# Design review: a minibinder against a Marinomonas cyclic nucleotide-binding domain protein

The target is a cyclic nucleotide-binding domain-containing protein from Marinomonas, possibly represented here by a single domain.

Target sequence: METVLAVATQYDISPAHLKEGSIFGALSDPSIQFLLDEGVLHKVAKGDEVFSYGSKGGSFYAVLHGKLDFYKQHNDKKLRTRTVCFGEAIGFVSMIALHERVGSLCALEDSLLLEISSQLFSDFHDQHPFDFGILLMNLSRDMARTIRELSNALVEYDELEK

The binder is a helical miniprotein of 69 residues.

Starting sequence: SDEEDREIEGELFDLLIEALDALRDGDEKKAEKIYDEIIELSKKLDPEMKAFFVALGNYVMGVGEERNK

The two are predicted to dock like this:
Amino acid sequence: METVLAVATQYDISPAHLKEGSIFGALSDPSIQFLLDEGVLHKVAKGDEVFSYGSKGGSFYAVLHGKLDFYKQHNDKKLRTRTVCFGEAIGFVSMIALHERVGSLCALEDSLLLEISSQLFSDFHDQHPFDFGILLMNLSRDMARTIRELSNALVEYDELEK
Amino acid sequence: SDEEDREIEGELFDLLIEALDALRDGDEKKAEKIYDEIIELSKKLDPEMKAFFVALGNYVMGVGEERNK
């Protein structure tokens, strides 16, 4: 994973384009630009790991380009539970819950990520309070959807065991 | 039903975002109308989820009030 400058990326990361992504929806251009300027951009080659099970969870990542798989790990078992694409976020739960990563994130293809640290998340609240609220609602909606999907999958699994 | 609740919850998140967007634009009257819609729609959820979305609506209106200080 390689840290890059915004001017060095080959991808369209303009606020107008990013607004089409799930977590950036309804954010203002200045607020998206603030996140781009203050966040850390990472190029991730296909097959590379962004974070691993048990590592520190002080940031979350927004996918600006590409596609990544998340593998939930529990004891000796490992299962792919999410695929994240443009405009989606991953790692937010570990950051807000203040615990280590509960799985690993690997690139399925060459990807570009924006890293948003807990400090940047706090600074965003201070600098862009309405847009912070919108970002929080986008992230909360994504978490609620994910919980519902996982809960439904558990019910289906239980039916198969009968 | 679970599908009905998912639809109501999705609409409540959309209304919360619209209220924040209206407040960002300084349109307090629009935000107040949206807040009333959030309160009314949340009544269709069970008590715990209703309380959650009412709290989020109050948070949203509180952001607007701090801007006026």

The site lies mainly along a helical stretch of the target, from Pro129 to Asn152, beside a loop containing Ala26. One end is largely nonpolar, formed by Pro129, Phe130, Gly133, Ile134 and Met137. The other is basic, with Arg141, Arg145 and Arg148. The binder faces this surface with helices 1 and 3.

All structures and binding effects here are model predictions, so experiments might show something different. Each variant is built on and compared with the incumbent, the best design up to that point.

## p.Gly10Glu

Binder Gly10, in helix 1, has no lasting contact with the target. With glutamate there, predicted binding is greatly improved, and the variant becomes the incumbent. Glu10 lies against target Arg141 and forms a salt bridge with Arg145, although binder Phe13 loses contact with target Met137. The gain probably comes from placing an acid beside the arginines, and glutamate may also steady the helix better than glycine.

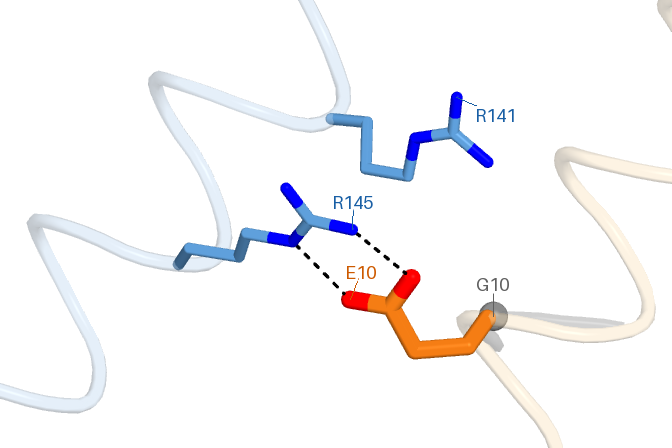
The p.Gly10Glu substitution, with the old residue in gray, the new side chain in orange and target Arg141 and Arg145 in blue. These views use one predicted model apiece and draw its polar contacts as dashes; only those that persist from model to model count as bonds in the text.

## p.Leu23Ile

Isoleucine replaces binder Leu23, a helix 1 residue resting on target Phe130. The variant comes out far behind in the prediction. Ile23 still reaches Phe130, but binder Leu20 no longer does, and binder Arg24 loses its hydrogen bond to the target's Ala26 backbone and its packing against Asp131. Branching closer to the backbone seems to unsettle the neighboring contacts.

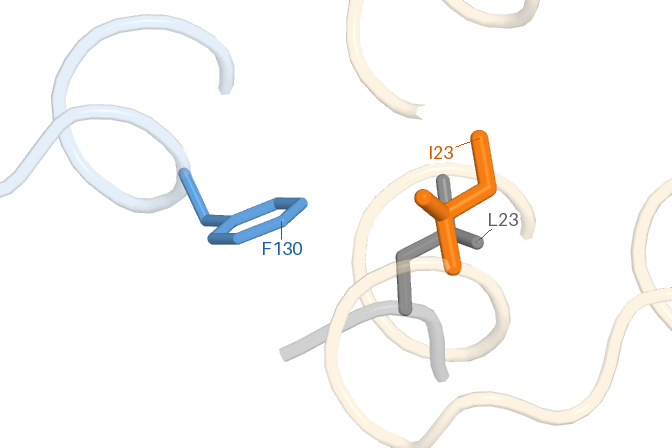
The p.Leu23Ile substitution beside target Phe130.

## p.Leu20Met

Binder Leu20, in helix 1, sits against target Phe130, Gly133 and Ile134. Exchanging it for methionine is predicted to impair binding. Met20 meets the same residues, so the contacts do not explain the loss, though a more flexible side chain may cost more to hold in place.

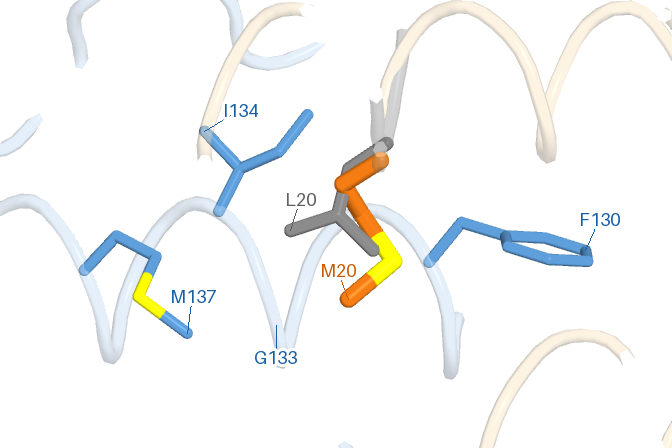
The p.Leu20Met substitution with target Phe130, Gly133, Ile134 and Met137.

## p.Asp2Asn

At the start of helix 1, binder Asp2 engages target Arg148 through a salt bridge and a backbone hydrogen bond. With asparagine, predicted binding is essentially unchanged, and the incumbent stays. The backbone bond persists, and a further hydrogen bond replaces the salt bridge, apparently an adequate exchange.

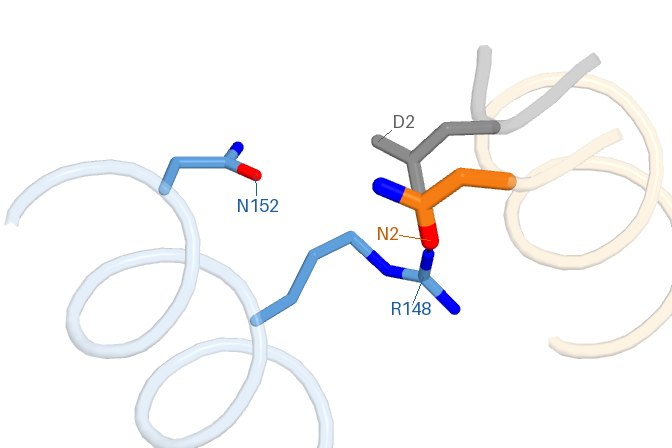
The p.Asp2Asn substitution with target Arg148 and Asn152.

## p.Asp2Ser

The same binder aspartate, paired with target Arg148, now becomes serine. The prediction puts this variant about level with the incumbent, so Asp2 remains. Serine hydrogen-bonds to Arg148 as asparagine does, suggesting that this position needs no charge.

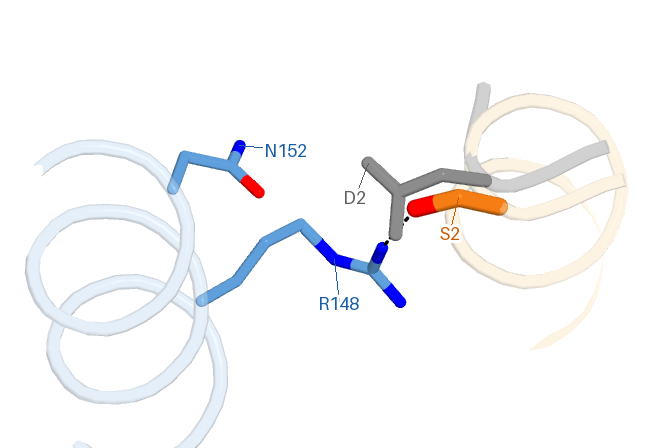
The p.Asp2Ser substitution with target Arg148 and Asn152.

## p.Leu20Val

Valine shortens binder Leu20, which covers target Phe130, Gly133 and Ile134. Predicted binding is sharply reduced. Val20 contacts target Ala26 instead, binder Ile17 also moves from target Ile134 to Ala26, and the contacts of binder Glu10 and Phe13 rearrange. Valine probably cannot fill leucine's space, leaving helix 1 to settle in a poorer position.

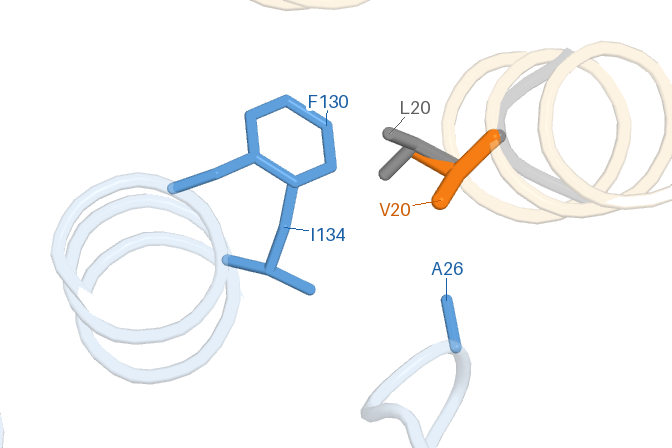
The p.Leu20Val substitution, with the old binder overlaid on the new pose, near target Ala26, Phe130 and Ile134.

## p.Asp5Gln/p.Tyr59Gln

Glutamine replaces both binder Asp5, which grazes target Arg148 from helix 1, and binder Tyr59, which lies over target Gly133 and Met137 from helix 3. This variant falls far behind in the prediction. It cannot be placed reliably on the target, so its contacts are unknown. Losing an aromatic ring over a nonpolar surface is a plausible cause, but the two effects cannot be separated.

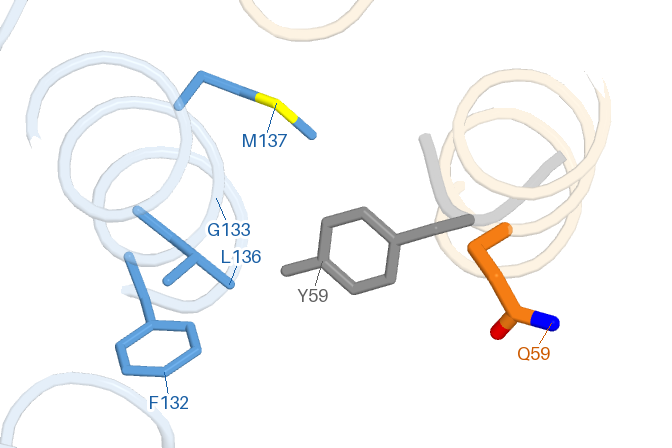
The p.Tyr59Gln substitution with target Phe132, Gly133, Leu136 and Met137.

## p.Asp14Ser/p.Leu23Ala

In binder helix 1, Asp14 forms a salt bridge with target Arg141, and Leu23 touches target Phe130. Trimming them to serine and alanine, respectively, is predicted to impair binding severely. No dependable binding arrangement emerges. The pair removes a charge at one end of the site and nonpolar bulk at the other, and either or both could be responsible.

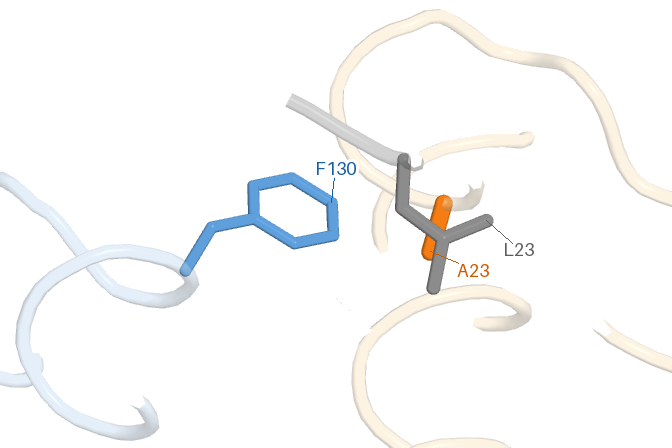
The p.Leu23Ala substitution beside target Phe130.

## p.Arg67Val/p.Lys69Arg

Binder Arg67, which meets target Pro129 and Phe130 from helix 3, becomes valine. Binder Lys69, in the terminal loop and without a regular target partner, becomes arginine. The variant comes out ahead in the prediction, and both substitutions are carried forward. Val67 retains the contacts with Pro129 and Phe130, while Arg69 stays unengaged. Valine may suit these nonpolar partners better than a long, charged side chain, though neither substitution is tested alone.

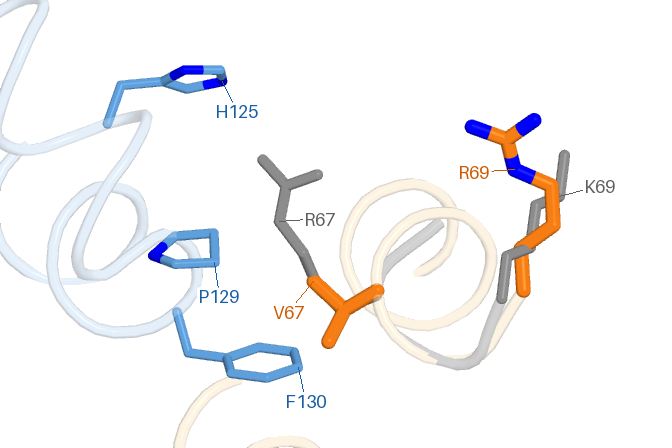
The p.Arg67Val/p.Lys69Arg substitutions with target His125, Pro129 and Phe130.

## p.Arg6Glu

Glutamate reverses the charge of binder Arg6, which lies alongside target Arg148 from helix 1. Predicted binding is about the same, and the incumbent keeps its arginine. Glu6 also rests against Arg148 but forms no salt bridge, which may be why the complementary charge brings no clear benefit.

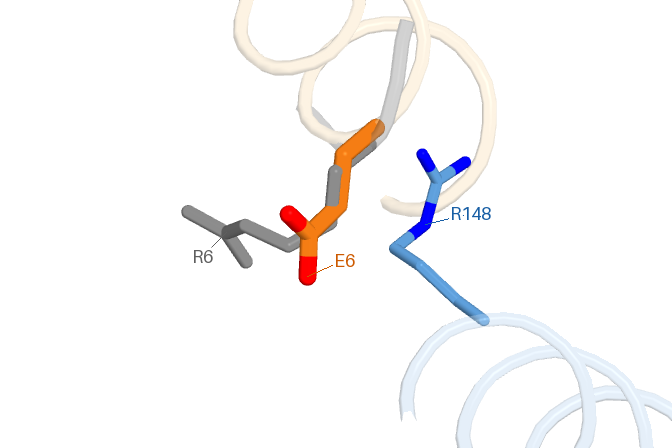
The p.Arg6Glu substitution beside target Arg148.

## p.Leu20Tyr

Tyrosine takes the place of binder Leu20, the residue seated on target Phe130, Gly133 and Ile134. The prediction leaves this variant far behind. Its position on the target is uncertain, so contacts offer no explanation, but a rigid ring with a polar hydroxyl probably fits this nonpolar space badly.

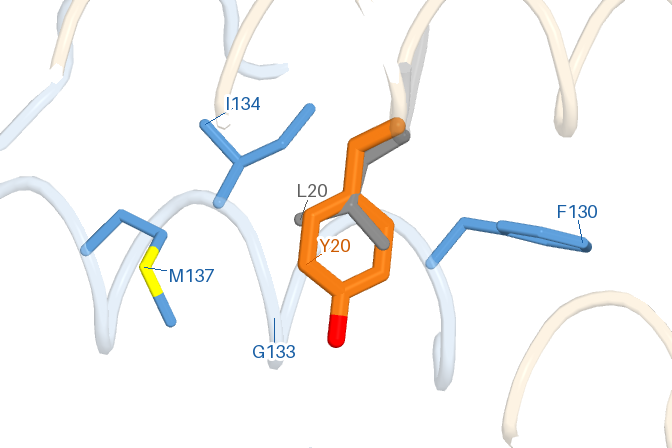
The p.Leu20Tyr substitution with target Phe130, Gly133, Ile134 and Met137.

## p.Glu10Tyr

In the current incumbent, binder Glu10 leans on target Arg141 and forms salt bridges with it and Arg145. With tyrosine there, predicted binding is reduced. Tyr10 still packs against Arg141, but the salt bridges disappear, as does the one from binder Asp14 to Arg141. Binder Tyr59 also loses a contact with target Leu136. Packing alone appears unable to replace the negative charge.

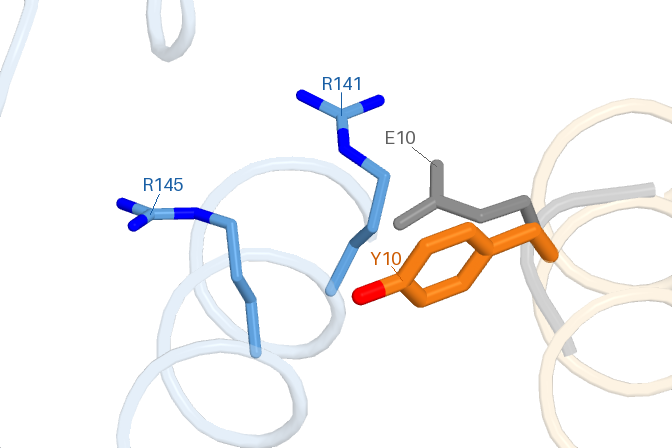
The p.Glu10Tyr substitution with target Arg141 and Arg145.

## p.Glu10Lys

Binder Glu10, the partner of target Arg141 and Arg145, next becomes lysine. This is predicted to impair binding greatly. Lys10 holds no stable contact with the target, and new packing between binder Asp2 and target Arg148 does not compensate. Repulsion from the arginines would explain the order at this position: acidic is best, neutral tyrosine is worse and basic lysine is worse still.

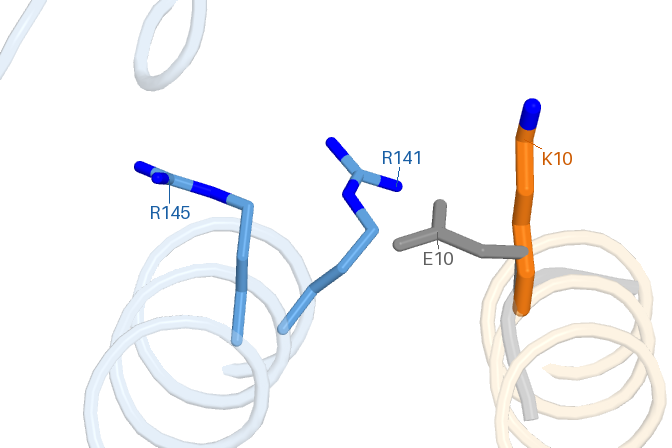
The p.Glu10Lys substitution with target Arg141 and Arg145.

## p.Asp21Val

Valine replaces binder Asp21, a helix 1 residue with no consistent target contact. Predicted binding is improved, making this variant the incumbent. Val21 only brushes target Ala26 and Ile134. Meanwhile, binder Glu10 loses its salt bridge to target Arg141, and binder Tyr59 its contact with target Leu136. These changes hardly account for the gain, but removing a charge from the rim of the nonpolar patch may make that surface easier to bury.

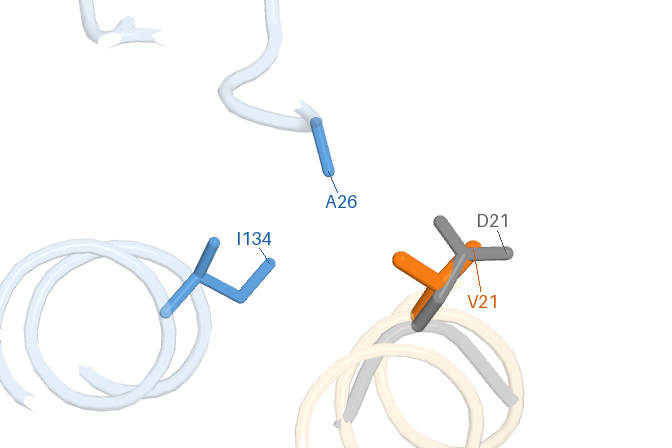
The p.Asp21Val substitution with target Ala26 and Ile134.

## p.Ile17Phe/p.Leu56Trp

Binder Ile17, in helix 1, contacts target Ile134 and Met137, and binder Leu56, in helix 3, also contacts Met137. With phenylalanine and tryptophan in their respective places, the variant comes out far behind in the prediction. There is no trustworthy model of its interface. The larger rings may crowd Met137, although the loss cannot be assigned to either one.

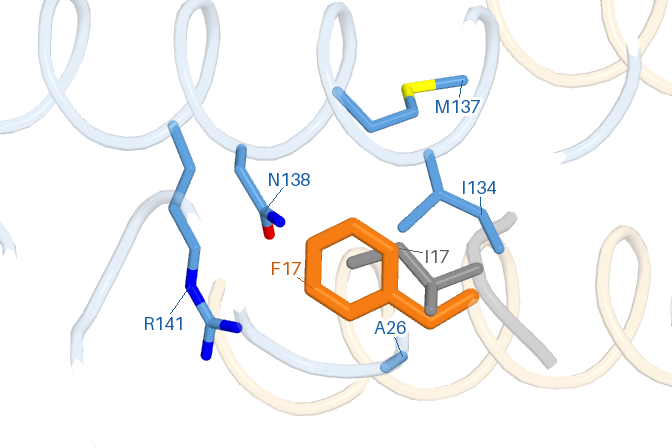
The p.Ile17Phe substitution with target Ala26, Ile134, Met137, Asn138 and Arg141.

## p.Tyr59Trp

Tryptophan enlarges the ring of binder Tyr59, which covers target Gly133 and Met137. The substitution is predicted to impair binding. Trp59 keeps the same partners, leaving the cause unclear; the broader ring may simply fit less closely.

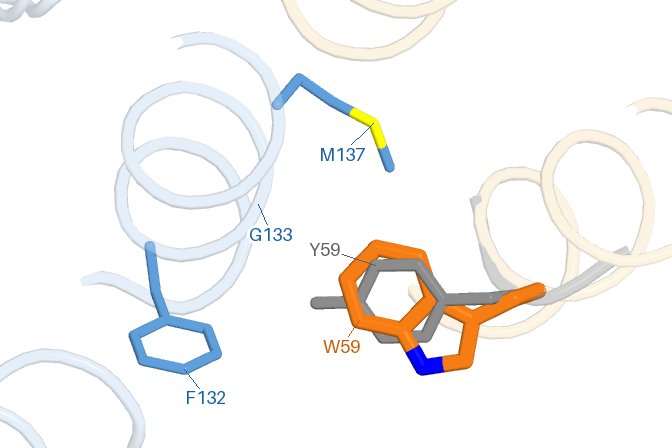
The p.Tyr59Trp substitution with target Phe132, Gly133 and Met137.

## p.Leu20Trp

Binder Leu20, set against target Phe130, Gly133 and Ile134, becomes tryptophan. Predicted binding is greatly reduced. Trp20 reaches the same residues, but binder Ile17 parts from target Ile134 and binder Tyr59 from target Gly133. Binder Glu10 trades its packing on target Arg141 for a salt bridge and a backbone hydrogen bond. The bulky ring likely props its neighbors away from the surface.

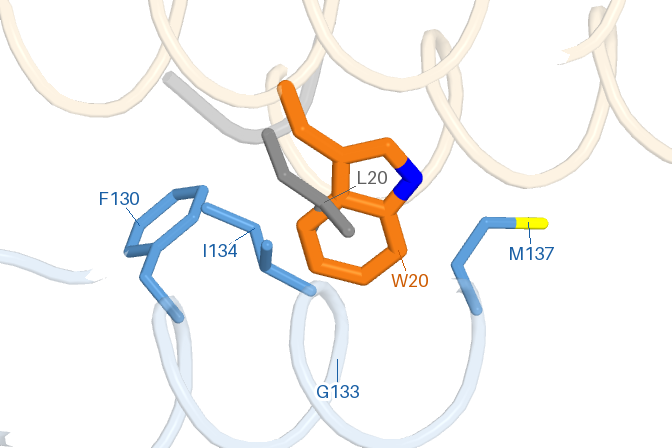
The p.Leu20Trp substitution with target Phe130, Gly133, Ile134 and Met137.

## p.Arg6Ser/p.Tyr59Ile

Serine replaces binder Arg6, next to target Arg148, and isoleucine replaces binder Tyr59, over target Gly133 and Met137. Together they put the variant far behind in the prediction. Ser6 still touches Arg148, whereas Ile59 has no sustained contact with the target. That points toward the missing ring, without excluding a contribution from position 6.

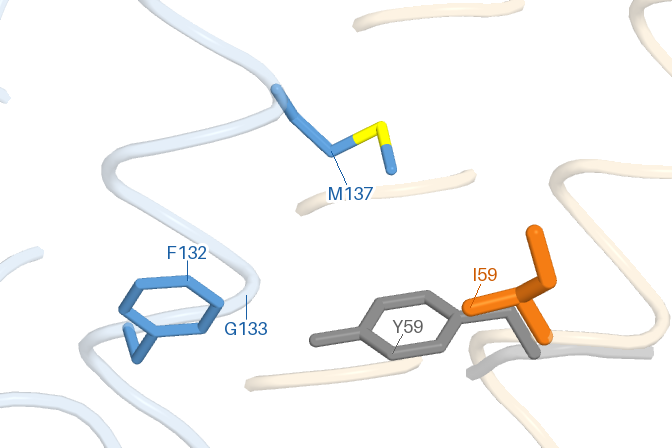
The p.Tyr59Ile substitution with target Phe132, Gly133 and Met137.

## p.Gly64Met

Binder Gly64, in helix 3, makes only glancing contact with target Phe130. With methionine, predicted binding is effectively unchanged, and the incumbent stands. Met64 likewise just skims Phe130, while binder Ile17 loses contact with target Ile134 and binder Leu20 with Phe130. The added side chain seems to find little useful surface.

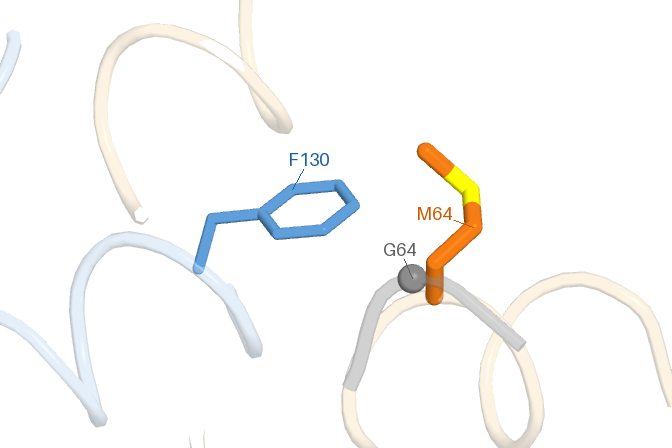
The p.Gly64Met substitution beside target Phe130.

## The final design: p.Gly10Glu/p.Asp21Val/p.Arg67Val/p.Lys69Arg

The best design overall carries these four substitutions. It comes out far ahead of the start in the prediction, and its interface is modelled with confidence.

Final sequence: SDEEDREIEEELFDLLIEALVALRDGDEKKAEKIYDEIIELSKKLDPEMKAFFVALGNYVMGVGEEVNR

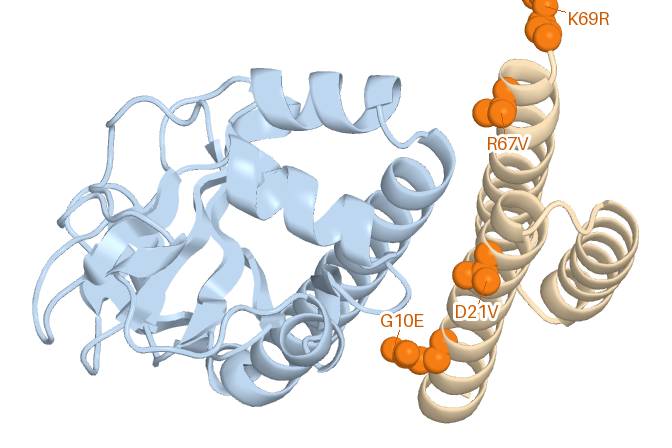
The final complex, with the target in pale blue, the binder in pale orange and the side chains that differ from the start as orange spheres.

## What this target wants from a binder

At the basic end of the site, the predictions favor acidic side chains along binder helix 1: Glu9 facing target Arg148, Glu10 facing Arg145 and Asp14 facing Arg141. The evidence is clearest at position 10, where glutamate outperforms glycine, tyrosine and lysine. Binder positions 2 and 6 are more forgiving and tolerate changes of charge.

At the nonpolar end, the predictions favor a close match in shape. Binder position 20 prefers leucine against target Phe130, Gly133 and Ile134, and position 23 prefers leucine even to its isomer, isoleucine. Tyrosine is the best residue tried at binder position 59, over target Gly133 and Met137. Binder Phe13, Leu16, Ile17, Leu56 and Val63 complete the modelled packing, and Arg24 adds polar links to target Asp131 and the Ala26 backbone, though none of these is varied alone. At the rim, valine is favored at binder position 21 and, in company with Arg69, at position 67.

The predictions argue against a positive charge at binder position 10, shorter or aromatic side chains at position 20, enlarging positions 17 and 56 together, and trimming positions 14 and 23 together.